# Antibody Fv design against a Flavobacteriaceae YdhG-like domain-containing protein

Target sequence: MNNTDAFFEKQEEPNKSVFLFLKNFIHQYHSEITLHLKWGLPYFYFKGKPLCYLWKEKKTNEPYLSFAKGPYLHHPALIQGDRKIFKILPINPNQDINLKLIEEILDEAIKLY

Starting Fv: VH: QVQLQESGPGLVKPSETLSLTCTVSGFDDELHFYHWVRQAPGKGLEWLGVIKTDGRTNYNTPFTSRLTISVDTSKNQFSLKLSSVTAADTAVYYCARDDDGAFAHWGQGTLVTVSS VL: EIVLTQSPDFQSVTPKEKVTITCRASQSVSNYLHWYQQKPDQSPKLLIKHASTLASGIPSRFSGSGSGTDFTLTINSLEAEDAATYYCQQTYGSHATFGQGTKLEIK

Structure prediction before any mutation:
């Protein structure tokens, strides 16, 4: 089991299932997307640059995807908050994952590369 | 081309908070990871922690209760606060940036002495 | 915590000799092992990244090898300017650690 696989296997439910699904979904979305563990977090790269990373909110434990080119992403579901570079998509781990929404954001994001 | 420079007081009293700033020049819009490393006189290098652009941090285990690393992207700066210092915290403090894990860029270092 | 143990702690060497410094990790770090040179009163300088890749501007007499737990830094023909302390560093996972250092002196 490599270090990246170990990261996903040690996550606790309900987040573990969400993380495992998103790992496979995003990795399979485009053949040039690669997955790397950077300082303990799973980063998805596209064309050698950061596309997004997957983590969870400290206070709520809620999963989110954080997209690296936030200022150039305009999808209404993305939240910037106080961030300058990233925008996040919160994922409710107790509901079905909205695949169309994620695909719309990924379609917009990869065009920036 | 990227340059890092540490700044802050060189003398800190025991039990107080050590506070340093790293100013980054040659900034670009890419995602980077920034580190603090220290070296006590005559001793080896000790990694303190890393900060990511979203403000999330990883701290070396002995420091998790005393260390705060933060970033101010409007000033191209990140900072270190180490609380409740003792003489054991006397060291040269370095800031650094990694390129895929390898620390290719270092500041010049700044000596901080903890003494009454 | 991943512990890095360097060997030797100290070595006094003659110019033009081959020098070998080893670094052993307490668990696998894959190829996320880097080597640094530090001269007195200077910042560390990256020599080798990812076990075997020479950093920009570093003379070809330096080389690195190994993967997993056992790593080696080699200086193939020692120059006087190579007198320094050498550190290995792992950056595998969420935390970094440094070896204790190896001091090289010129005879």
């Amino acid at each position: 089991m490599n270090n990246t696989d170990a990261f996903f296997e040690k996550q606790e439910e309900p987040n573990k299932s969400v993380f495992l699904f998103l790992k496979n979904f995003i990795h399979q979305y485009h053949s040039e997307i690669t997955l790397h563990l950077k300082w303990g977090l799973p980063y998805f790269y596209f064309k050698g640059k950061p596309l997004c990373y997957l983590w969870k909110e400290k206070k709520t434990n809620e999963p989110y995807l954080s997209f690296a080119k936030g200022p150039y992403l305009h999808h209404p579901a993305l939240i910037q908050g106080d961030r300058k570079i990233f925008k996040i998509l919160p994922i409710n781990p107790n509901q079905d994952i909205n695949l169309k929404l994620i695909e719309e954001i990924l379609d917009e994001a990869i065009k920036l590369y | 081309q990227v340059q890092l420079q540490e700044s802050g007081p060189g003398l800190v009293k025991p039990s107080e908070t050590l506070s340093l700033t790293c100013t980054v020049s040659g900034f670009d819009d890419e995602l980077h990871f920034y580190h603090w490393v220290r070296q006590a006189p005559g001793k080896g290098l000790e990694w303190l922690g890393v900060i990511k652009t979203d403000g999330r941090t990883n701290y070396n285990t002995p420091f998790t209760s005393r260390l705060t690393i933060s970033v101010d992207t409007s000033k191209n700066q990140f900072s270190l606060k180490l609380s409740s210092v003792t003489a054991a915290d006397t060291a040269v403090y370095y800031c650094a940036r990694d390129d895929d894990g390898a620390f290719a860029h270092w500041g010049q270092g700044t000596l901080v002495t903890v003494s009454s | 915590e991943i512990v890095l143990t360097q060997s030797p702690d100290f070595q006094s060497v003659t110019p033009k000799e081959k020098v070998t410094i080893t670094c052993r990790a307490s668990q696998s770090v894959s190829n996320y092992l880097h080597w640094y040179q530090q001269k007195p009163d200077q910042s560390p300088k990256l020599l080798i990244k990812h076990a075997s890749t020479l950093a920009s501007g570093i003379p070809s007499r330096f080389s690195g090898s190994g993967s997993g737990t056992d790593f080696t830094l080699t200086i193939n023909s020692l120059e006087a300017e190579d007198a320094a302390t050498y550190y290995c560093q792992q950056t595998y996972g969420s935390h970094a650690t440094f070896g204790q250092g190896t001091k090289l002196e010129i005879k």

The site on this YdhG-like protein combines strand residues (Lys38, Leu41, Tyr43, Pro50, Tyr53, Trp55, Phe86) with loops at Trp39–Gly40 and Arg83–Ile85. In the starting complex, both antibody chains meet target Trp39, while heavy-chain CDR-H1 and CDR-H2 lie against the strands. Numbering is sequential along each chain.

All structures and binding effects here come from modeling, and none has been tested experimentally. Each trial makes one swap in the reference, the best design so far, which is initially the starting Fv.

## Heavy-chain loops on the aromatic surface

Trial 1 makes heavy-chain L31P in CDR-H1, where leucine rests against target Tyr43, Pro50 and Phe86. With L31P included, the binder is predicted to track the reference closely. Proline gives up Tyr43 but adds target Ala68 and Ile85, while heavy-chain Asp29 and Glu30 gain polar contacts with target Tyr72 and Lys69. The changes may cancel out, and the swap is not kept.

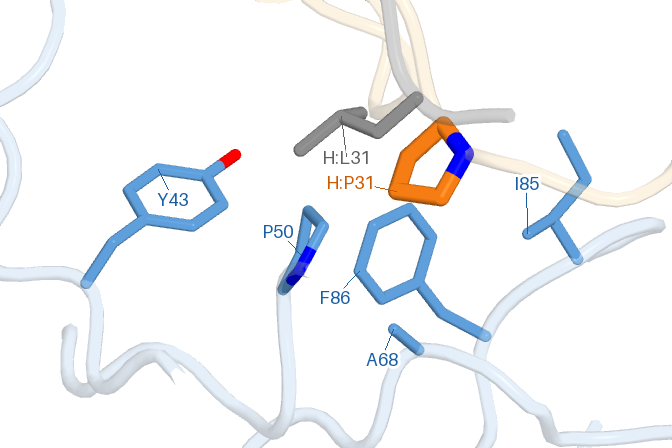
Heavy-chain L31P, with the old side chain in gray, the new one in orange, and target Tyr43, Pro50, Ala68, Ile85 and Phe86 in blue. Dashes in these pictures mark polar contacts in a single prediction; only those that persist from model to model count as bonds in the text.

Trial 2 makes heavy-chain F103P in CDR-H3, replacing a ring that lies against target Trp39. As a variant of the reference, F103P is predicted to be a far weaker binder. No reliable bound arrangement emerges, so the cause is uncertain, but proline removes aromatic surface and may also distort the loop.

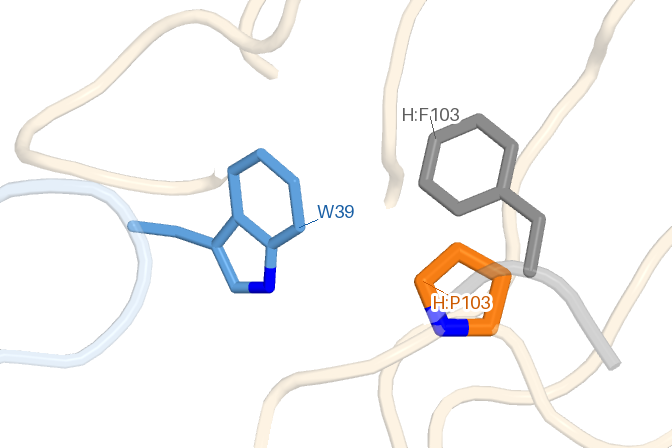
Heavy-chain F103P beside target Trp39.

Trial 3 makes heavy-chain R56V in CDR-H2, where arginine leans on target Trp55 and hydrogen-bonds to Tyr64. The computed outcome is no real change in binding. Valine only grazes target Leu41 and Tyr53, and heavy-chain Glu30 loses its salt bridge to target Lys49. The lost contacts apparently bring little net benefit here. Arg56 stays in the reference.

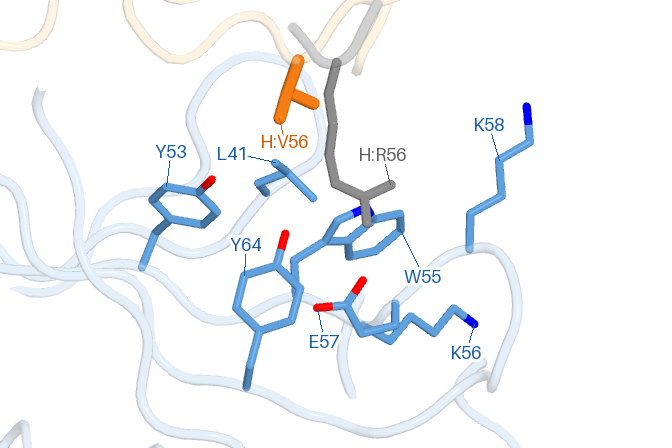
Heavy-chain R56V among target residues including Leu41, Tyr53, Trp55 and Tyr64.

## Both chains around target Trp39

Trial 4 makes heavy-chain F33V in CDR-H1, whose phenylalanine contacts target Trp39 and Tyr43. Introducing F33V sharply decreases predicted affinity. The variant cannot be placed on the target with confidence. A short, branched valine probably cannot span the two aromatic residues as the ring does.

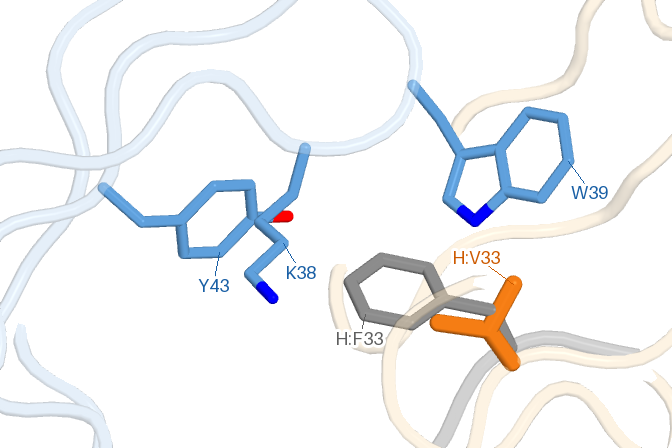
Heavy-chain F33V laid onto the earlier design's pose, with target Lys38, Trp39 and Tyr43.

Trial 5 makes heavy-chain D98G in CDR-H3, where aspartate both touches and hydrogen-bonds to target Trp39. As long as D98G is included, the binder is expected to fall far short of the reference. Its binding geometry is unresolved. Glycine likely deprives the indole NH of a partner and may loosen the loop as well.

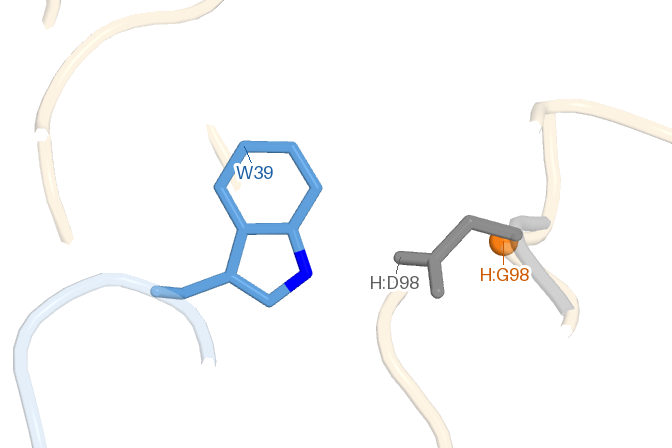
Heavy-chain D98G superimposed on the earlier design's pose, next to target Trp39.

Trial 6 makes light-chain S94L in CDR-L3, at a serine that only brushes target Trp39 and Gly40. As a variant of the reference, S94L is a weaker binder in the model. There is no dependable complex to inspect, but leucine may be too bulky so close to the target loop. Slight contact need not mean spare room.

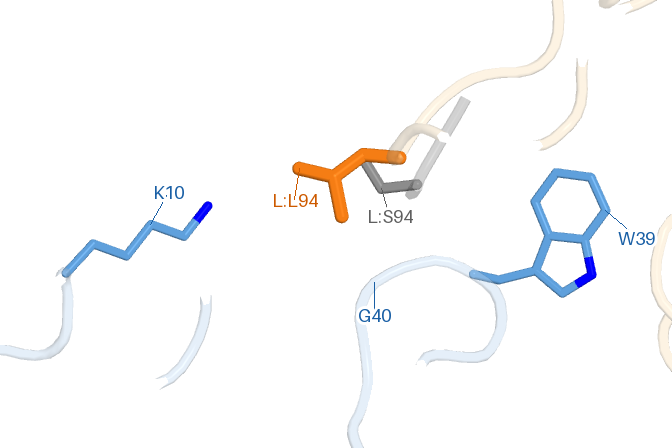
Light-chain S94L laid onto the earlier design's pose, with target Lys10, Trp39 and Gly40.

Trial 7 makes light-chain A96Y, also in CDR-L3, where the alanine methyl sits against target Trp39. The predicted outcome is a large loss of binding. The variant's placement is uncertain, though tyrosine plausibly fills space that the tryptophan needs. The starting Fv remains the reference.

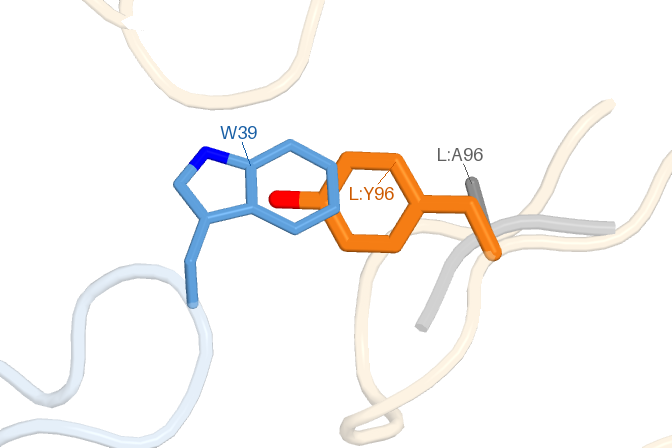
Light-chain A96Y overlaid on the earlier design's pose, beside target Trp39.

## CDR-H1 and CDR-H2 facing the strands

Trial 8 makes heavy-chain K52Q in CDR-H2, where lysine has only glancing contact with target Trp39, Leu41 and Tyr43. Introducing K52Q greatly increases predicted affinity, and this variant becomes the reference. Glutamine hydrogen-bonds to target Tyr43, while heavy-chain Arg56 loses its bond to target Tyr64. A neutral amide probably suits this patch because it can pair with a tyrosine hydroxyl without the cost of shielding a charge from water.

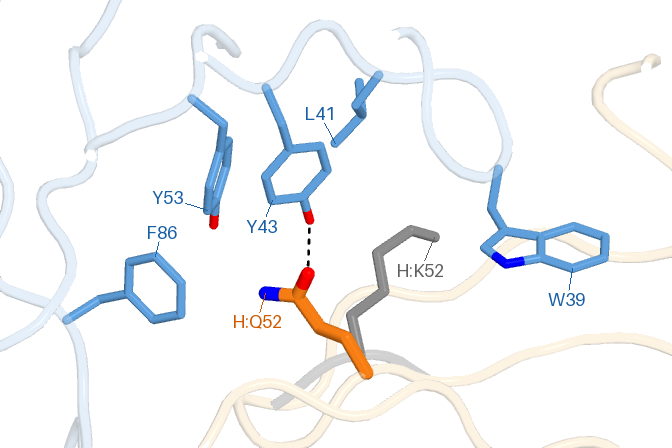
Heavy-chain K52Q with target Trp39, Leu41, Tyr43, Tyr53 and Phe86.

Trial 9 makes heavy-chain L31F, returning to the leucine on target Tyr43, Pro50 and Phe86. With L31F included, the binder is expected to underperform the reference. Phenylalanine keeps those partners and adds target Ala68, and heavy-chain Gln52 gains a hydrogen bond to target Tyr53. These contacts do not explain the loss. Leucine stays.

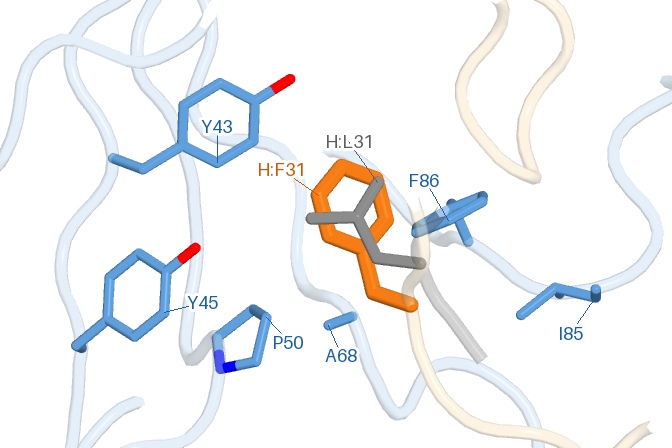
Heavy-chain L31F with target Tyr43, Tyr45, Pro50, Ala68, Ile85 and Phe86.

Trial 10 makes heavy-chain E30R in CDR-H1, at a glutamate that just skims target Ile85 in the current reference. The E30R variant is modeled as a much weaker binder and is dropped. Arginine finds no stable partner on the target. Reversing the charge near a lysine-rich surface may replace long-range attraction with repulsion, even without direct contact.

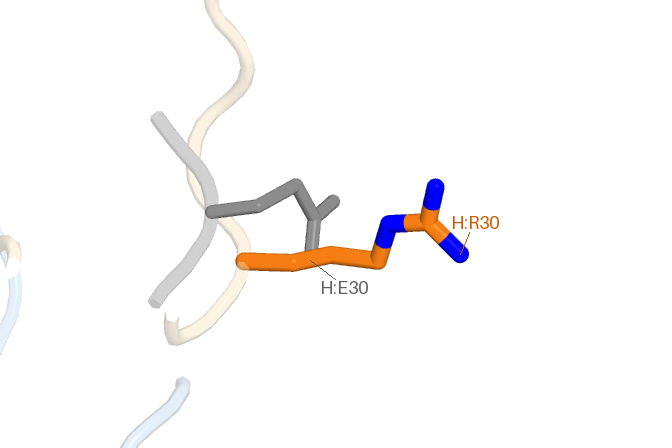
Heavy-chain E30R, with no target residue near enough to be drawn.

Trial 11 makes heavy-chain H35M in CDR-H1, where histidine borders target Trp39. The computed outcome is essentially unchanged binding, so histidine stays. Methionine also lies against Trp39, and a backbone hydrogen bond appears between light-chain Gly93 and target Gly40. Filling the space seems to matter more here than the imidazole's particular chemistry.

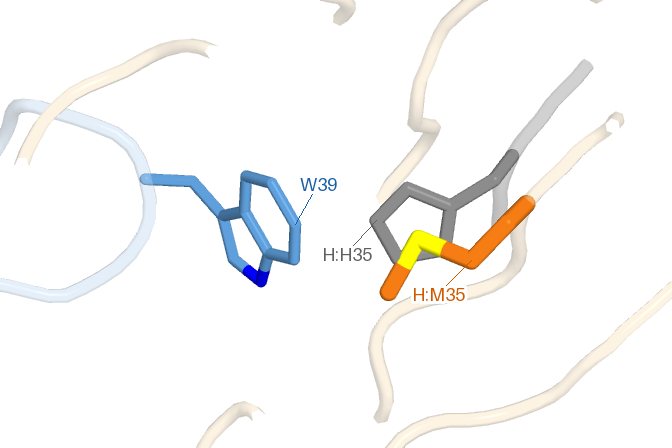
Heavy-chain H35M next to target Trp39.

## CDR-H2 near target Tyr53 and Phe86

Trial 12 makes heavy-chain D54N. In the current reference, this CDR-H2 aspartate hydrogen-bonds to the backbone of target Lys84, Ile85 and Phe86, and rests on Phe86. Introducing D54N greatly lowers predicted affinity, and the swap is set aside. Asparagine still touches Phe86 but trades the backbone bonds for one to target Tyr53, while heavy-chain Arg56 bonds to the backbone of target Trp39. A carboxylate can accept hydrogen bonds from successive backbone NH groups, a role the similarly shaped amide probably fills poorly.

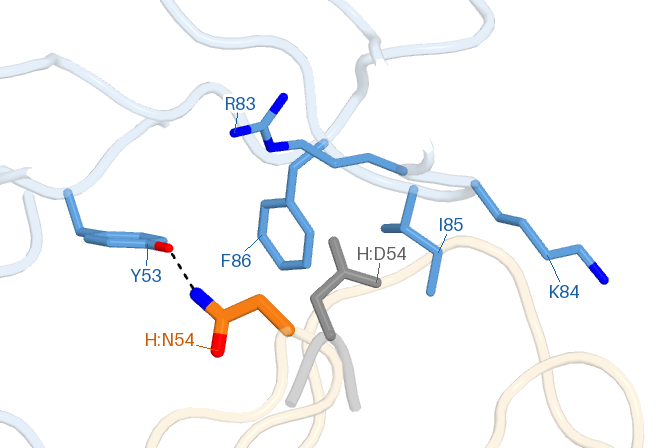
Heavy-chain D54N with target Tyr53, Arg83, Lys84, Ile85 and Phe86.

Trial 13 makes heavy-chain R56V, this time alongside Gln52, with the arginine lying against target Leu41 and Trp55. As long as R56V is included, the binder is predicted to outbind the reference by a wide margin, and the swap is carried forward with K52Q. Valine now settles against target Tyr53, offering a compact nonpolar surface to its ring. The contrast with trial 3 suggests that Gln52 changes how CDR-H2 sits: arginine has already lost its bond to target Tyr64, and valine can fit more snugly.

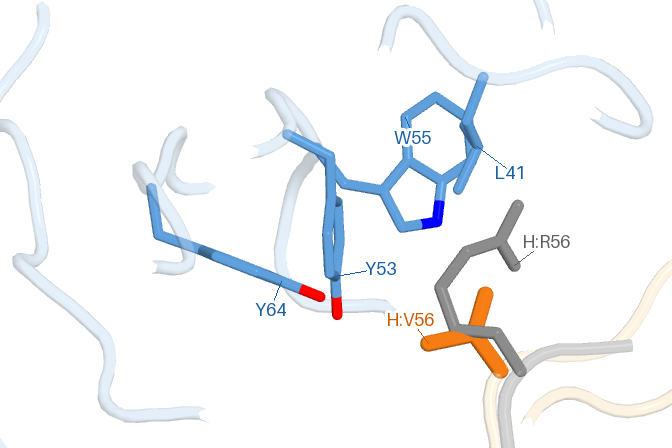
Heavy-chain R56V with target Leu41, Tyr53, Trp55 and Tyr64.

## The target's loops and N-terminus

Trial 14 makes heavy-chain F33L, where the CDR-H1 ring now contacts target Lys38, Trp39 and Tyr43. As a variant of the reference, F33L is predicted to bind far more weakly. Leucine retains only Trp39. Heavy-chain Asp98 also loses its hold on that tryptophan, and heavy-chain Asp29 exchanges a salt bridge with target Lys84 for a hydrogen bond to Tyr72. New packing by heavy-chain Val56 and Asn58 evidently does not compensate. Together with F33V, this suggests that the position needs a broad, flat ring, and phenylalanine stays.

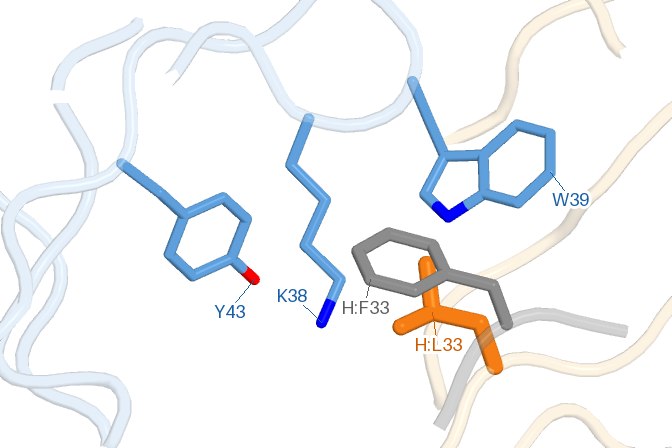
Heavy-chain F33L with target Lys38, Trp39 and Tyr43.

Trial 15 makes light-chain Y92N in CDR-L3, where tyrosine lies against target Asn3 and hydrogen-bonds with it. Introducing Y92N leaves predicted affinity about the same, and the reference stands. Asparagine hardly reaches Asn3, heavy-chain Asp29 loses its salt bridge, and heavy-chain Phe33 leaves target Lys38. New backbone hydrogen bonds from light-chain Gly93 to target Trp39 and Gly40 may offset those losses.

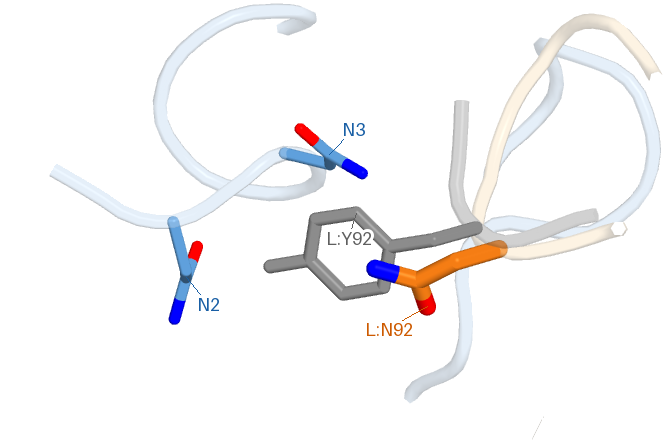
Light-chain Y92N beside target Asn2 and Asn3.

Trial 16 makes heavy-chain D54R, at the aspartate that bonds to the target's Lys84–Phe86 backbone and touches Arg83, Lys84 and Phe86. The modeled outcome is a large loss of binding, so aspartate stays. The Fv shifts, and arginine forms a salt bridge with target Asp82 but sits close to the like charge of Arg83. Heavy-chain Glu30 gains contacts with target Tyr43 and Tyr53, while heavy-chain Leu31 leaves Tyr43 and heavy-chain Asp29 and Thr73 lose target Lys84. As with D54N, losing the backbone bonds is the likely cause, here perhaps compounded by repulsion.

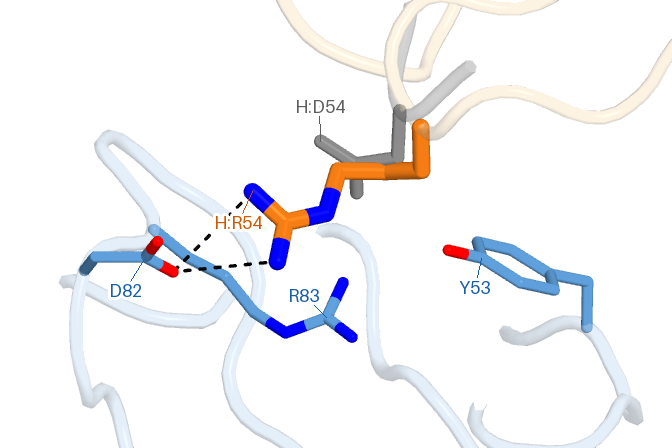
Heavy-chain D54R with the old binder laid onto the new pose, showing target Tyr53, Asp82 and Arg83.

## The whole interface

The best design carries heavy-chain K52Q and R56V. It is predicted to bind far better than the starting Fv, and its interface is modeled with confidence.

Final Fv: VH: QVQLQESGPGLVKPSETLSLTCTVSGFDDELHFYHWVRQAPGKGLEWLGVIQTDGVTNYNTPFTSRLTISVDTSKNQFSLKLSSVTAADTAVYYCARDDDGAFAHWGQGTLVTVSS VL: EIVLTQSPDFQSVTPKEKVTITCRASQSVSNYLHWYQQKPDQSPKLLIKHASTLASGIPSRFSGSGSGTDFTLTINSLEAEDAATYYCQQTYGSHATFGQGTKLEIK

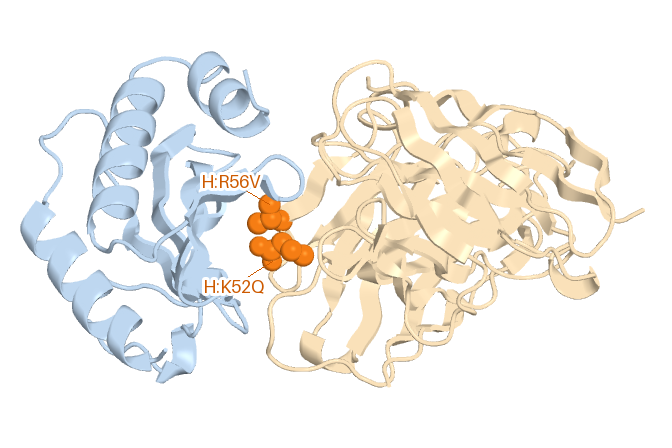
The final complex, with the target in pale blue, the binder in pale orange, and side chains that differ from the start as orange spheres.

The predictions favor a close-fitting pocket for target Trp39, lined by heavy-chain Phe33, His35, Trp47, Val50, Asp98 and Phe103 and light-chain Thr91 and Ala96. They favor keeping aromatic rings at heavy-chain 33 and 103, a hydrogen-bond acceptor at heavy-chain 98, and small side chains at light-chain 94 and 96.

In heavy-chain CDR-H2, they favor aspartate at 54 to hold the target's Lys84–Phe86 backbone, and neutral glutamine at 52, which bonds to target Tyr53 in the final complex. Compact, nonpolar valine at 56 helps once that glutamine is present.

There is some latitude elsewhere: heavy-chain Pro31, heavy-chain Met35 and light-chain Asn92 are each tolerated where tried, although heavy-chain Phe31 lowers predicted binding. The main things to avoid, by these predictions, are trimming the pocket's aromatic walls, crowding it from the light chain, neutralizing heavy-chain Asp54, and placing positive charge at heavy-chain 30, 52 or 54.